# Mutations at a nanobody interface with a DUF6883 domain

The target was a DUF6883 domain-containing protein from Phenylobacterium sp.: MRLPKGELAIVDDRKVIDYLLSSTHPIGRHKAQVFKSALGLTAEGAFFFKDELRRAAIEGEAEITGQDAYGVRFRIDFQLTLNSKTAVIRSAWLSPATDQPPVFLTAFVV

The starting binder was a 113-residue nanobody (VHH): DVQLQASGGGSVQAGGSLRLSCVASQNISSFKMLGWYRQVPGSQRERVALIAKSFIVYAGSVEGRFTISRDNAKNSIYLQMNNLKPEDSAVYYCRAASSPDYWGQGTQVTVSS

Co-folded model of the target and the binder:
């Protein structure tokens, strides 16, 4: 299915730059190392990655992974190619119960 | 606020070349990514090329034909477009990726058969 209101999806720059692609974040650095080794993707490429996350939110196949009082959680897997390398990225999204635009939660290389 | 001025568009026959320029009002070395996008009326804006310190990304349709570059001394980025095809006809926009993003006004490229 499509992510509800995916064209309005919110991707927080700080989550991408300061967590997922940060070599110094206490927890996120482990994901950042995998992004770097698999794709050569670092914080310098944050806006490229944000563009790809937004494309996935609009065009990707969304699967429900959970539901609670905060809303419905979705998974979208998509291919990313950078530096002649290709990886599958698993992204997680929250579609809030308040019918607000979906919010990017996290991503990692599968 | 950063202002981006795109230029270098025009009309050319298929197989020809054009070089687009984009001049920034501020030091471009402060931006982590800069790029060129294009748009045909009625379509969404499409990424053509991005340049960062350690990598460059091209759209598959232009790889091998287009070259993005930057000149920090002139606060400029460029797009060298070789072996142009009619499907390359579009308005080309430069972008300084930030929060918020800054966009140029665009320059028209028209490629005739």
């Amino acid at each position: 299915m499509r992510l509800p209101k995916g064209e309005l999806a919110i991707v927080d720059d700080r989550k991408v730059i300061d967590y997922l692609l940060s070599s110094t974040h206490p927890i996120g650095r482990h994901k950042a190392q995998v992004f770097k080794s698999a794709l050569g993707l670092t914080a310098e490429g944050a806006f490229f990655f944000k563009d790809e996350l937004r494309r996935a939110a609009i065009e990707g196949e969304a699967e429900i992974t959970g539901q609670d009082a905060y809303g419905v959680r979705f998974r979208i897997d998509f291919q990313l190619t950078l530096n002649s390398k290709t990886a599958v990225i698993r992204s997680a999204w929250l579609s809030p119960a308040t019918d607000q635009p979906p919010v990017f939660l996290t991503a990692f290389v599968v | 606020d950063v202002q981006l001025q795109a230029s270098g568009g025009g009309s050319v026959q298929a197989g020809g070349s054009l070089r687009l320029s984009c001049v920034a009002s501020q030091n471009i070395s402060s931006f982590k990514m800069l790029g060129w996008y294009r748009q045909v009326p009625g379509s969404q804006r499409e990424r053509v090329a991005l340049i960062a310190k350690s990598f460059i990304v091209y759209a598959g349709s232009v790889e091998g034909r287009f070259t993005i570059s930057r000149d920090n001394a002139k606060n400029s980025i460029y797009l060298q477009m070789n072996n142009l095809k009619p499907e390359d006809s579009a308005v080309y926009y430069c972008r300084a990726a930030s929060s918020p993003d800054y966009w140029g006004q665009g320059t028209q490229v028209t490629v005739s058969s």

The site centered on a target helix bearing F47, F48, K50, D51, E52, R54 and R55. It also included the preceding loop at E44 and G45, the strand residue L82, and D13 and I17 on another helix. Numbering is sequential along each chain and follows no antibody scheme.

All structures, and all gains, losses and neutral effects, were computational estimates rather than measurements. Each candidate was built from and compared with the incumbent, the best design up to that point.

## The CDR loops across the site

The first candidate combined F to R at position 55 in CDR2 with S to Y at position 99 in CDR3, and was predicted to be strongly unfavorable for binding. Binder F55 had rested against target E44, G45 and L82, while binder S99 had hydrogen-bonded to target D13. The candidate could not be placed reliably on the target, so the mutations' effects could not be separated.

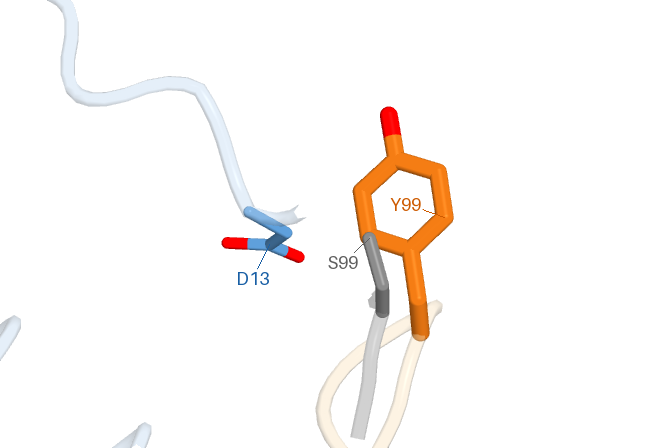
F to R at binder position 55 and S to Y at 99, shown at position 99 near target D13, with the old side chain gray, the new one orange and target residues blue. Only one of the repeated predictions is pictured each time, with dashes for its possible hydrogen bonds; a bond that most other predictions lack is treated as absent in the text.

Changing M to Y at position 33 in CDR1, together with S to N at position 54, decreased the predicted affinity. Binder M33 had lain across target G45, F47 and F48, and binder S54 had hydrogen-bonded to target E44. No dependable complex emerged. Either larger side chain may have crowded its surroundings.

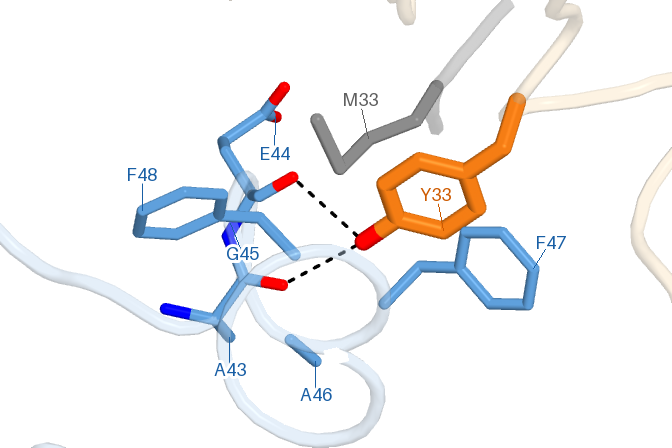
M to Y at binder position 33, near target G45, F47 and F48.

D to E at position 101 in CDR3 counted as neutral for modelled binding, and the incumbent was retained. The aspartate had only grazed target F47, and the longer glutamate found no persistent partner in this candidate.

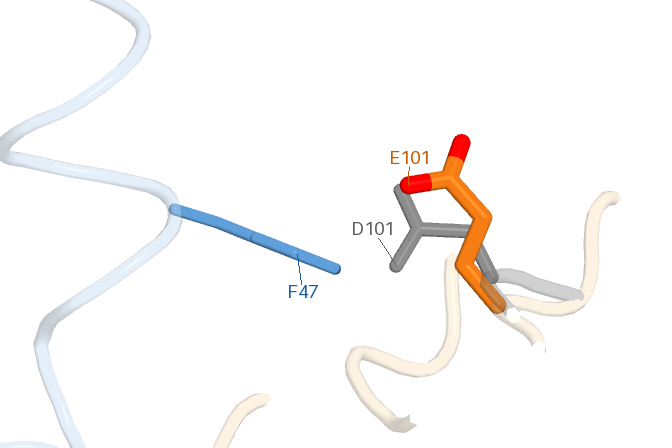
D to E at binder position 101, near target F47.

Given S to Y at position 54 and F to N at position 55, predicted binding dropped sharply. The pair replaced both the serine that bonded to target E44 and the ring that covered target G45 and L82. Either loss could have mattered, but the binding geometry was too uncertain to say.

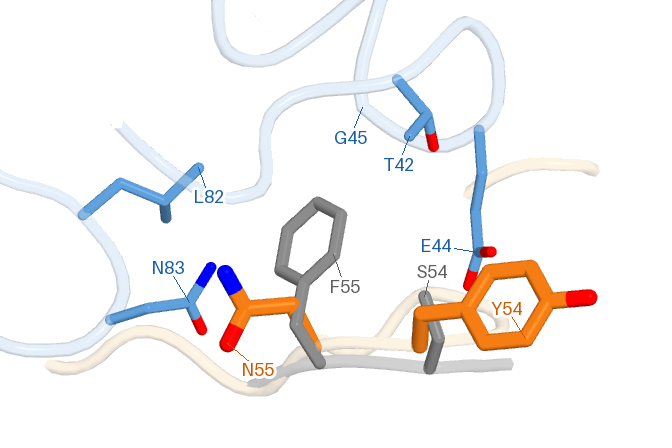
S to Y at binder position 54 and F to N at 55, near target E44, G45 and L82.

S to L at position 54 with S to P at position 99 was unfavorable for predicted binding. Neither new side chain could supply the hydrogen bonds that the serines had made to target E44 and D13, respectively. This candidate also lacked a reliable placement, and the starting design remained the incumbent.

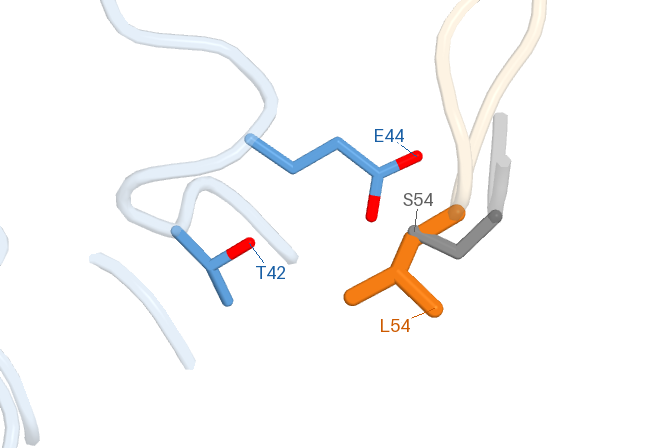
S to L at binder position 54, near target T42 and E44.

Changing S to I at position 99 increased the predicted affinity, and this candidate became the incumbent. The hydrogen bond to target D13 gave way to packing against D13 and F47. An exposed hydrogen bond competes with water, so the broader contact of a branched, nonpolar side chain was plausibly worth more.

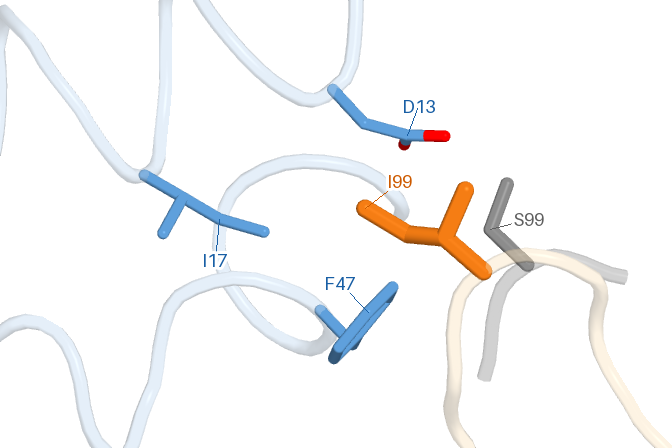
S to I at binder position 99, near target D13, I17 and F47.

## The surface around target F47 and F48

R to L at position 95 in CDR3 was a winner for modelled binding by a wide margin and was carried forward. The arginine had formed a salt bridge with target D51, whereas the leucine packed against target F47. Binder Y37 and L50 also gained contact with that ring, and binder K32 reached target E44, although binder I99 moved off F47. Removing a long, charged side chain apparently let a nonpolar pocket close around F47.

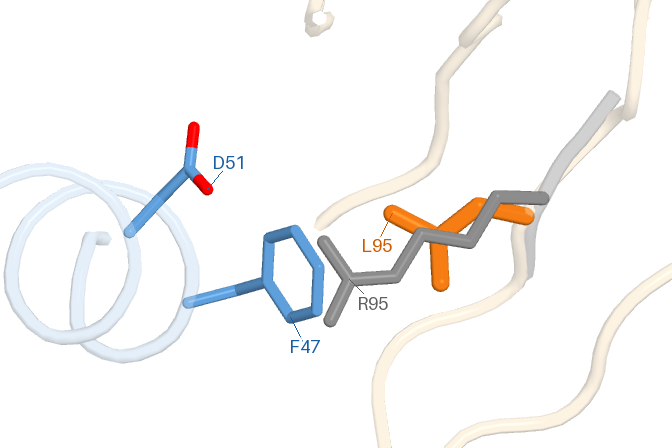
R to L at binder position 95, near target F47 and D51.

With V to F at position 57 in CDR2, predicted binding fell steeply. Like the valine, the new ring touched target F48, but binder L50 lost target F47 and binder F55 lost target E44. The added bulk probably pushed neighboring parts of the interface apart.

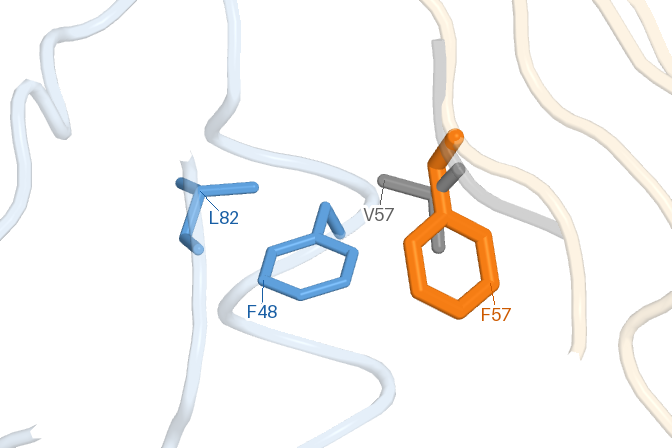
V to F at binder position 57, near target F48 and L82.

V to M at position 57 was predicted to be highly unfavorable for binding. Methionine also kept the contact with target F48, and binder L50 again separated from target F47. Since a flexible chain fared as poorly as a rigid ring, this position appeared to need a compact side chain. Valine was retained.

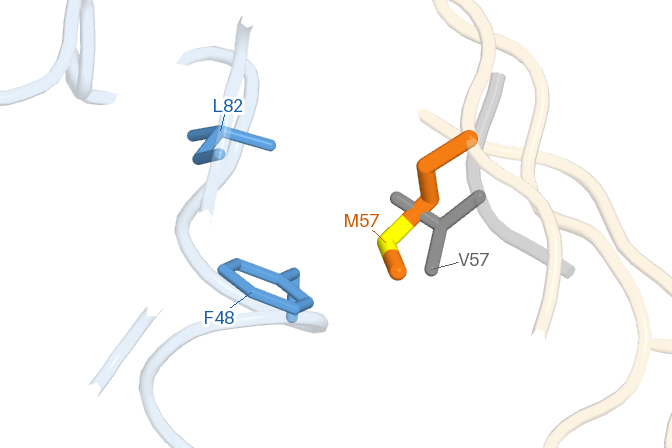
V to M at binder position 57, near target F48 and L82.

Changing A to Y at position 52 in CDR2 greatly decreased the predicted affinity. The alanine's methyl group had sat against target E44, and the tyrosine candidate yielded no trustworthy complex. There was probably too little room for a ring so close to the target loop.

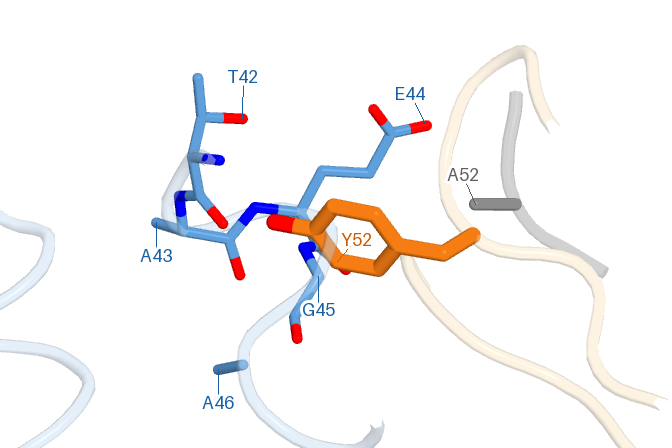
A to Y at binder position 52, near target A43, E44 and G45.

## The target helix and its adjoining loop

S to G at position 98 combined with D to E at position 101 was a winner for computed binding and became the incumbent. Binder E101 kept the packing on target F47 that the aspartate had by then acquired, and added salt bridges to target K50 and R54. Binder W103 lost contact with F47.

Position 98 had no lasting target contact before or after. Glutamate alone had been neutral in the starting design, so its new reach may have depended on the glycine's flexibility or on the mutations adopted since. Neither member of the pair could be credited alone.

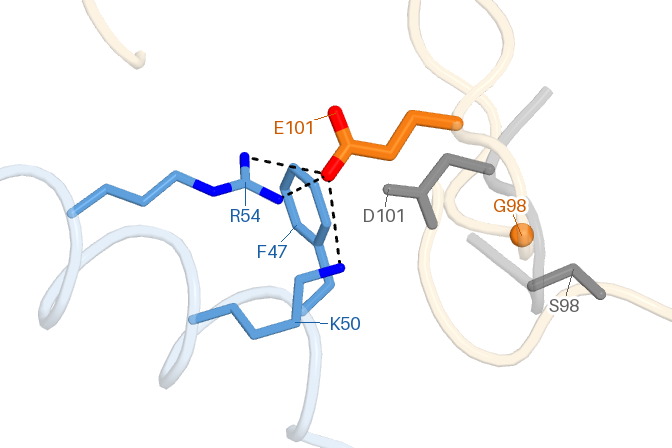
S to G at binder position 98 and D to E at 101, near target F47, K50 and R54.

Given M to G at position 33 and S to A at position 54, modelled binding dropped substantially. Glycine gave up the methionine's packing on target G45, F47 and F48, while alanine merely brushed target E44 and N83. Binder A52, K53 and F55 also lost their hold on E44, although F55 gained target F48. Both trimmed side chains shed contacts, and their shares of the loss were unresolved.

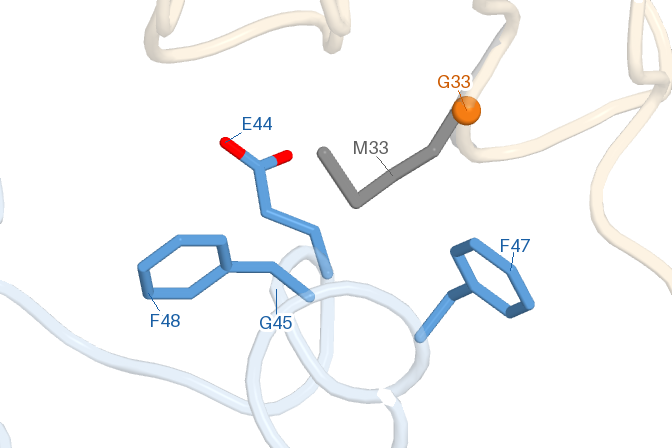
M to G at binder position 33, near target E44, G45, F47 and F48.

K to E at position 53 in CDR2 was neutral for predicted binding and was not adopted. The backbone hydrogen bond to target E44 survived, even with a like charge now nearby. Because that interaction ran through the main chain, the side chain's identity probably mattered little.

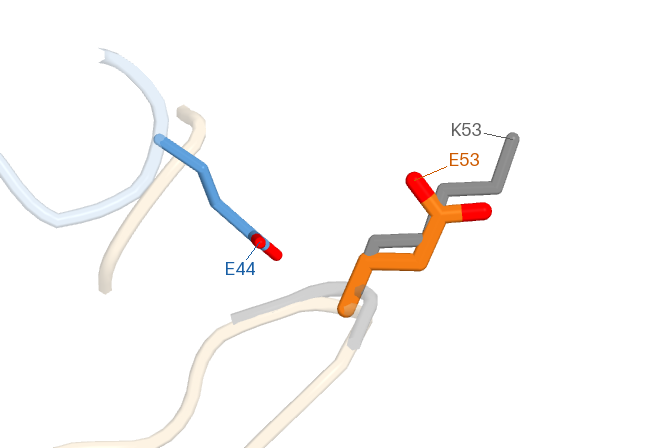
K to E at binder position 53, near target E44.

Changing E to M at position 101 sharply decreased the computed affinity. Methionine still lay against target F47 but could not form the salt bridges to target K50 and R54, and binder I99 lost target D13. As the two side chains are similar in length, this single mutation pointed to the negative charge as important.

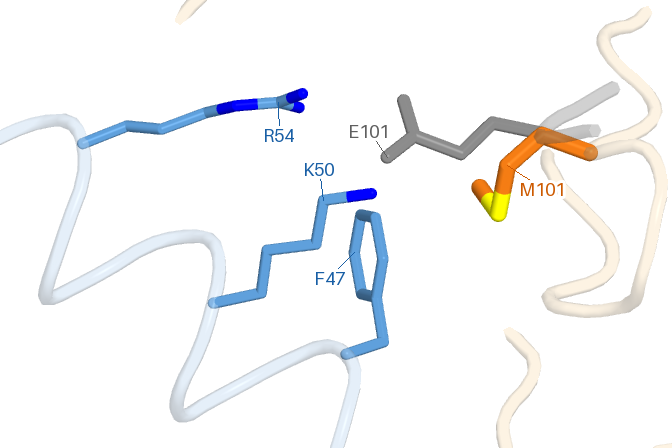
E to M at binder position 101, near target F47, K50 and R54.

L to R at position 95, a return to the starting residue, was a heavy loser for predicted binding. Arginine restored the salt bridge to target D51 and itself touched target F47. However, binder Y37 lost its packing on F47 and D51, and binder L50 lost F47. This supported the inference that close nonpolar packing here outweighed the ion pair.

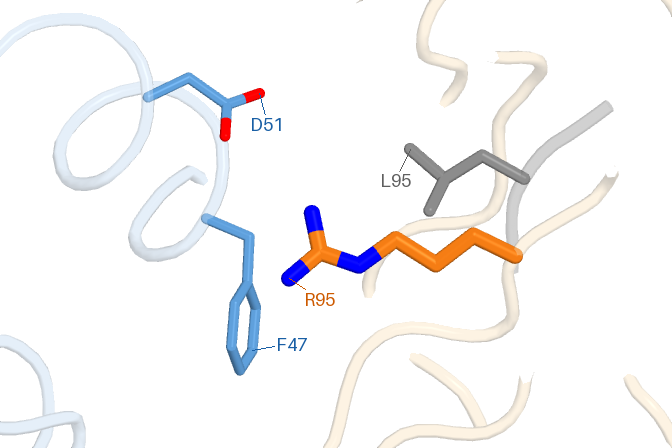
L to R at binder position 95, near target F47 and D51.

With L to S at position 50 in CDR2, predicted binding fell markedly. The leucine had spanned target F47 and F48, and the small, polar serine engaged neither. Binder M33 lost target G45, binder I99 lost target D13, and binder E101 lost target R54 while approaching the like-charged D13. Binder W103 regained target F47, but the leucine appeared to have steadied the wider interface.

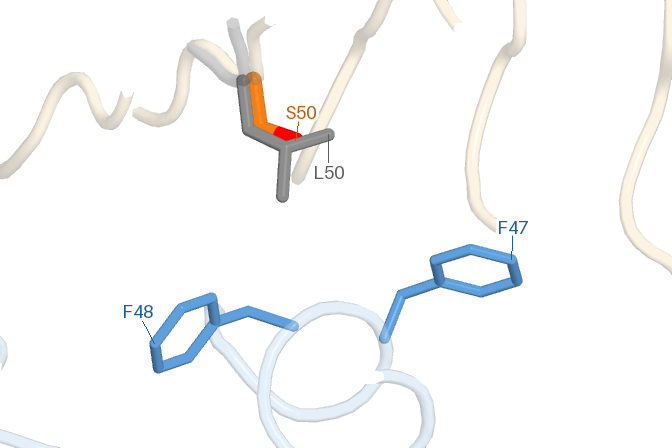
L to S at binder position 50, near target F47 and F48.

## The rim of the interface

I to P at position 99 was predicted to be neutral for binding, so isoleucine stayed. Proline maintained the packing on target D13 and also reached target I17. Either nonpolar residue seemed adequate, which suggested that the earlier decline with P99 and L54 owed more to the leucine, although the background had since changed.

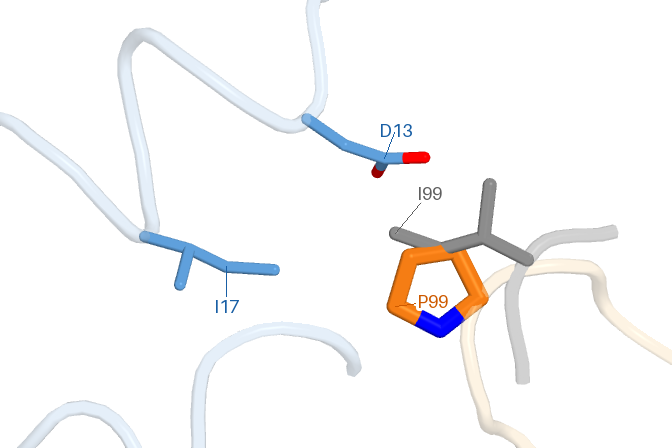
I to P at binder position 99, near target D13 and I17.

Changing I to N at position 99 together with E to D at position 101 decreased the modelled affinity. Asparagine made only marginal contact with target D13. Aspartate remained against target F47 but formed no salt bridge to target K50 or R54, presumably because it was too short. Either change could have contributed.

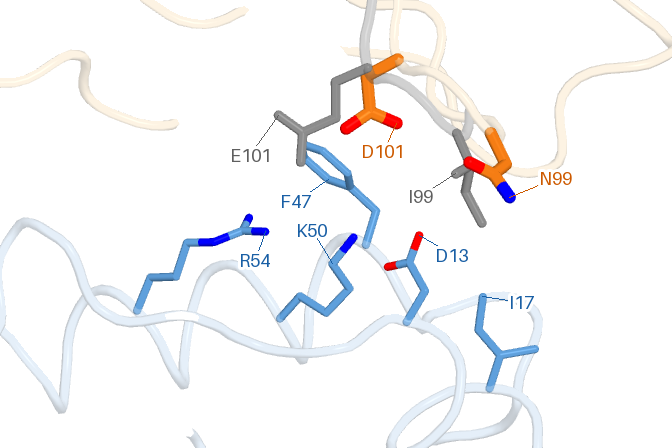
I to N at binder position 99 and E to D at 101, near target D13, F47, K50 and R54.

K to R at position 32 in CDR1 counted as neutral for predicted binding, and the incumbent stood. Both long, basic side chains lay against target E44, and the arginine added no new interaction.

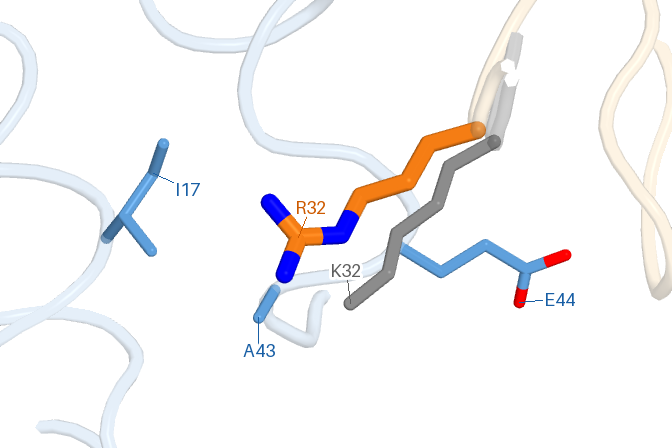
K to R at binder position 32, near target E44.

## The resulting interface

The best design overall carried R to L at position 95, S to G at 98, S to I at 99 and D to E at 101, all in CDR3. Its interface was modelled with confidence, and it was predicted to bind far better than the starting design.

Its sequence was: DVQLQASGGGSVQAGGSLRLSCVASQNISSFKMLGWYRQVPGSQRERVALIAKSFIVYAGSVEGRFTISRDNAKNSIYLQMNNLKPEDSAVYYCLAAGIPEYWGQGTQVTVSS

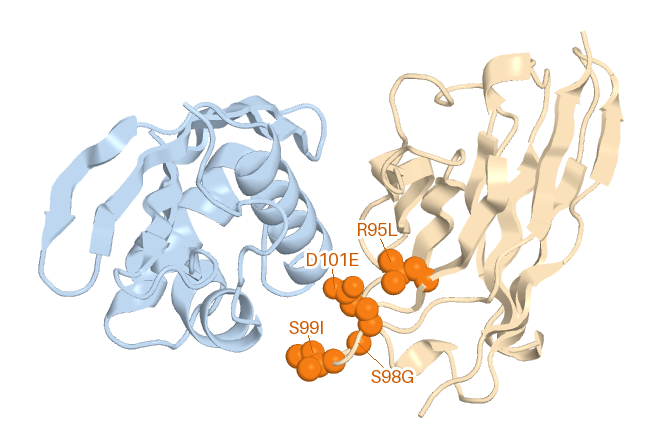
The whole final complex, with the target pale blue, the binder pale orange and the side chains that differ from the start as orange spheres.

## What the target wants from a binder

The predictions favored a close nonpolar fit around target F47 and F48, supplied by binder M33, Y37, L50, V57, L95 and A97. Leucine was preferred at positions 50 and 95, and a compact valine at 57. Near target D13, position 99 accepted isoleucine or proline.

Beside that patch, the predictions favored an acid long enough to reach target K50 and R54, provided by binder E101 in a loop containing G98. Binder Y37 and R47 supplied polar partners for target D51, with R47 also pairing with target E52, though neither was varied.

At the target's E44 loop, the models favored a small residue at binder position 52. The hydrogen-bonding S54 and aromatic F55 were best retained, as was M33, although these were changed only in pairs. Positions 32 and 53 tolerated the substitutions tried.

The predictions argued against extra bulk at binder positions 52 and 57, a small polar residue at 50, loss of the charge at 101, and an arginine at 95 that gains a salt bridge at the expense of packing around target F47.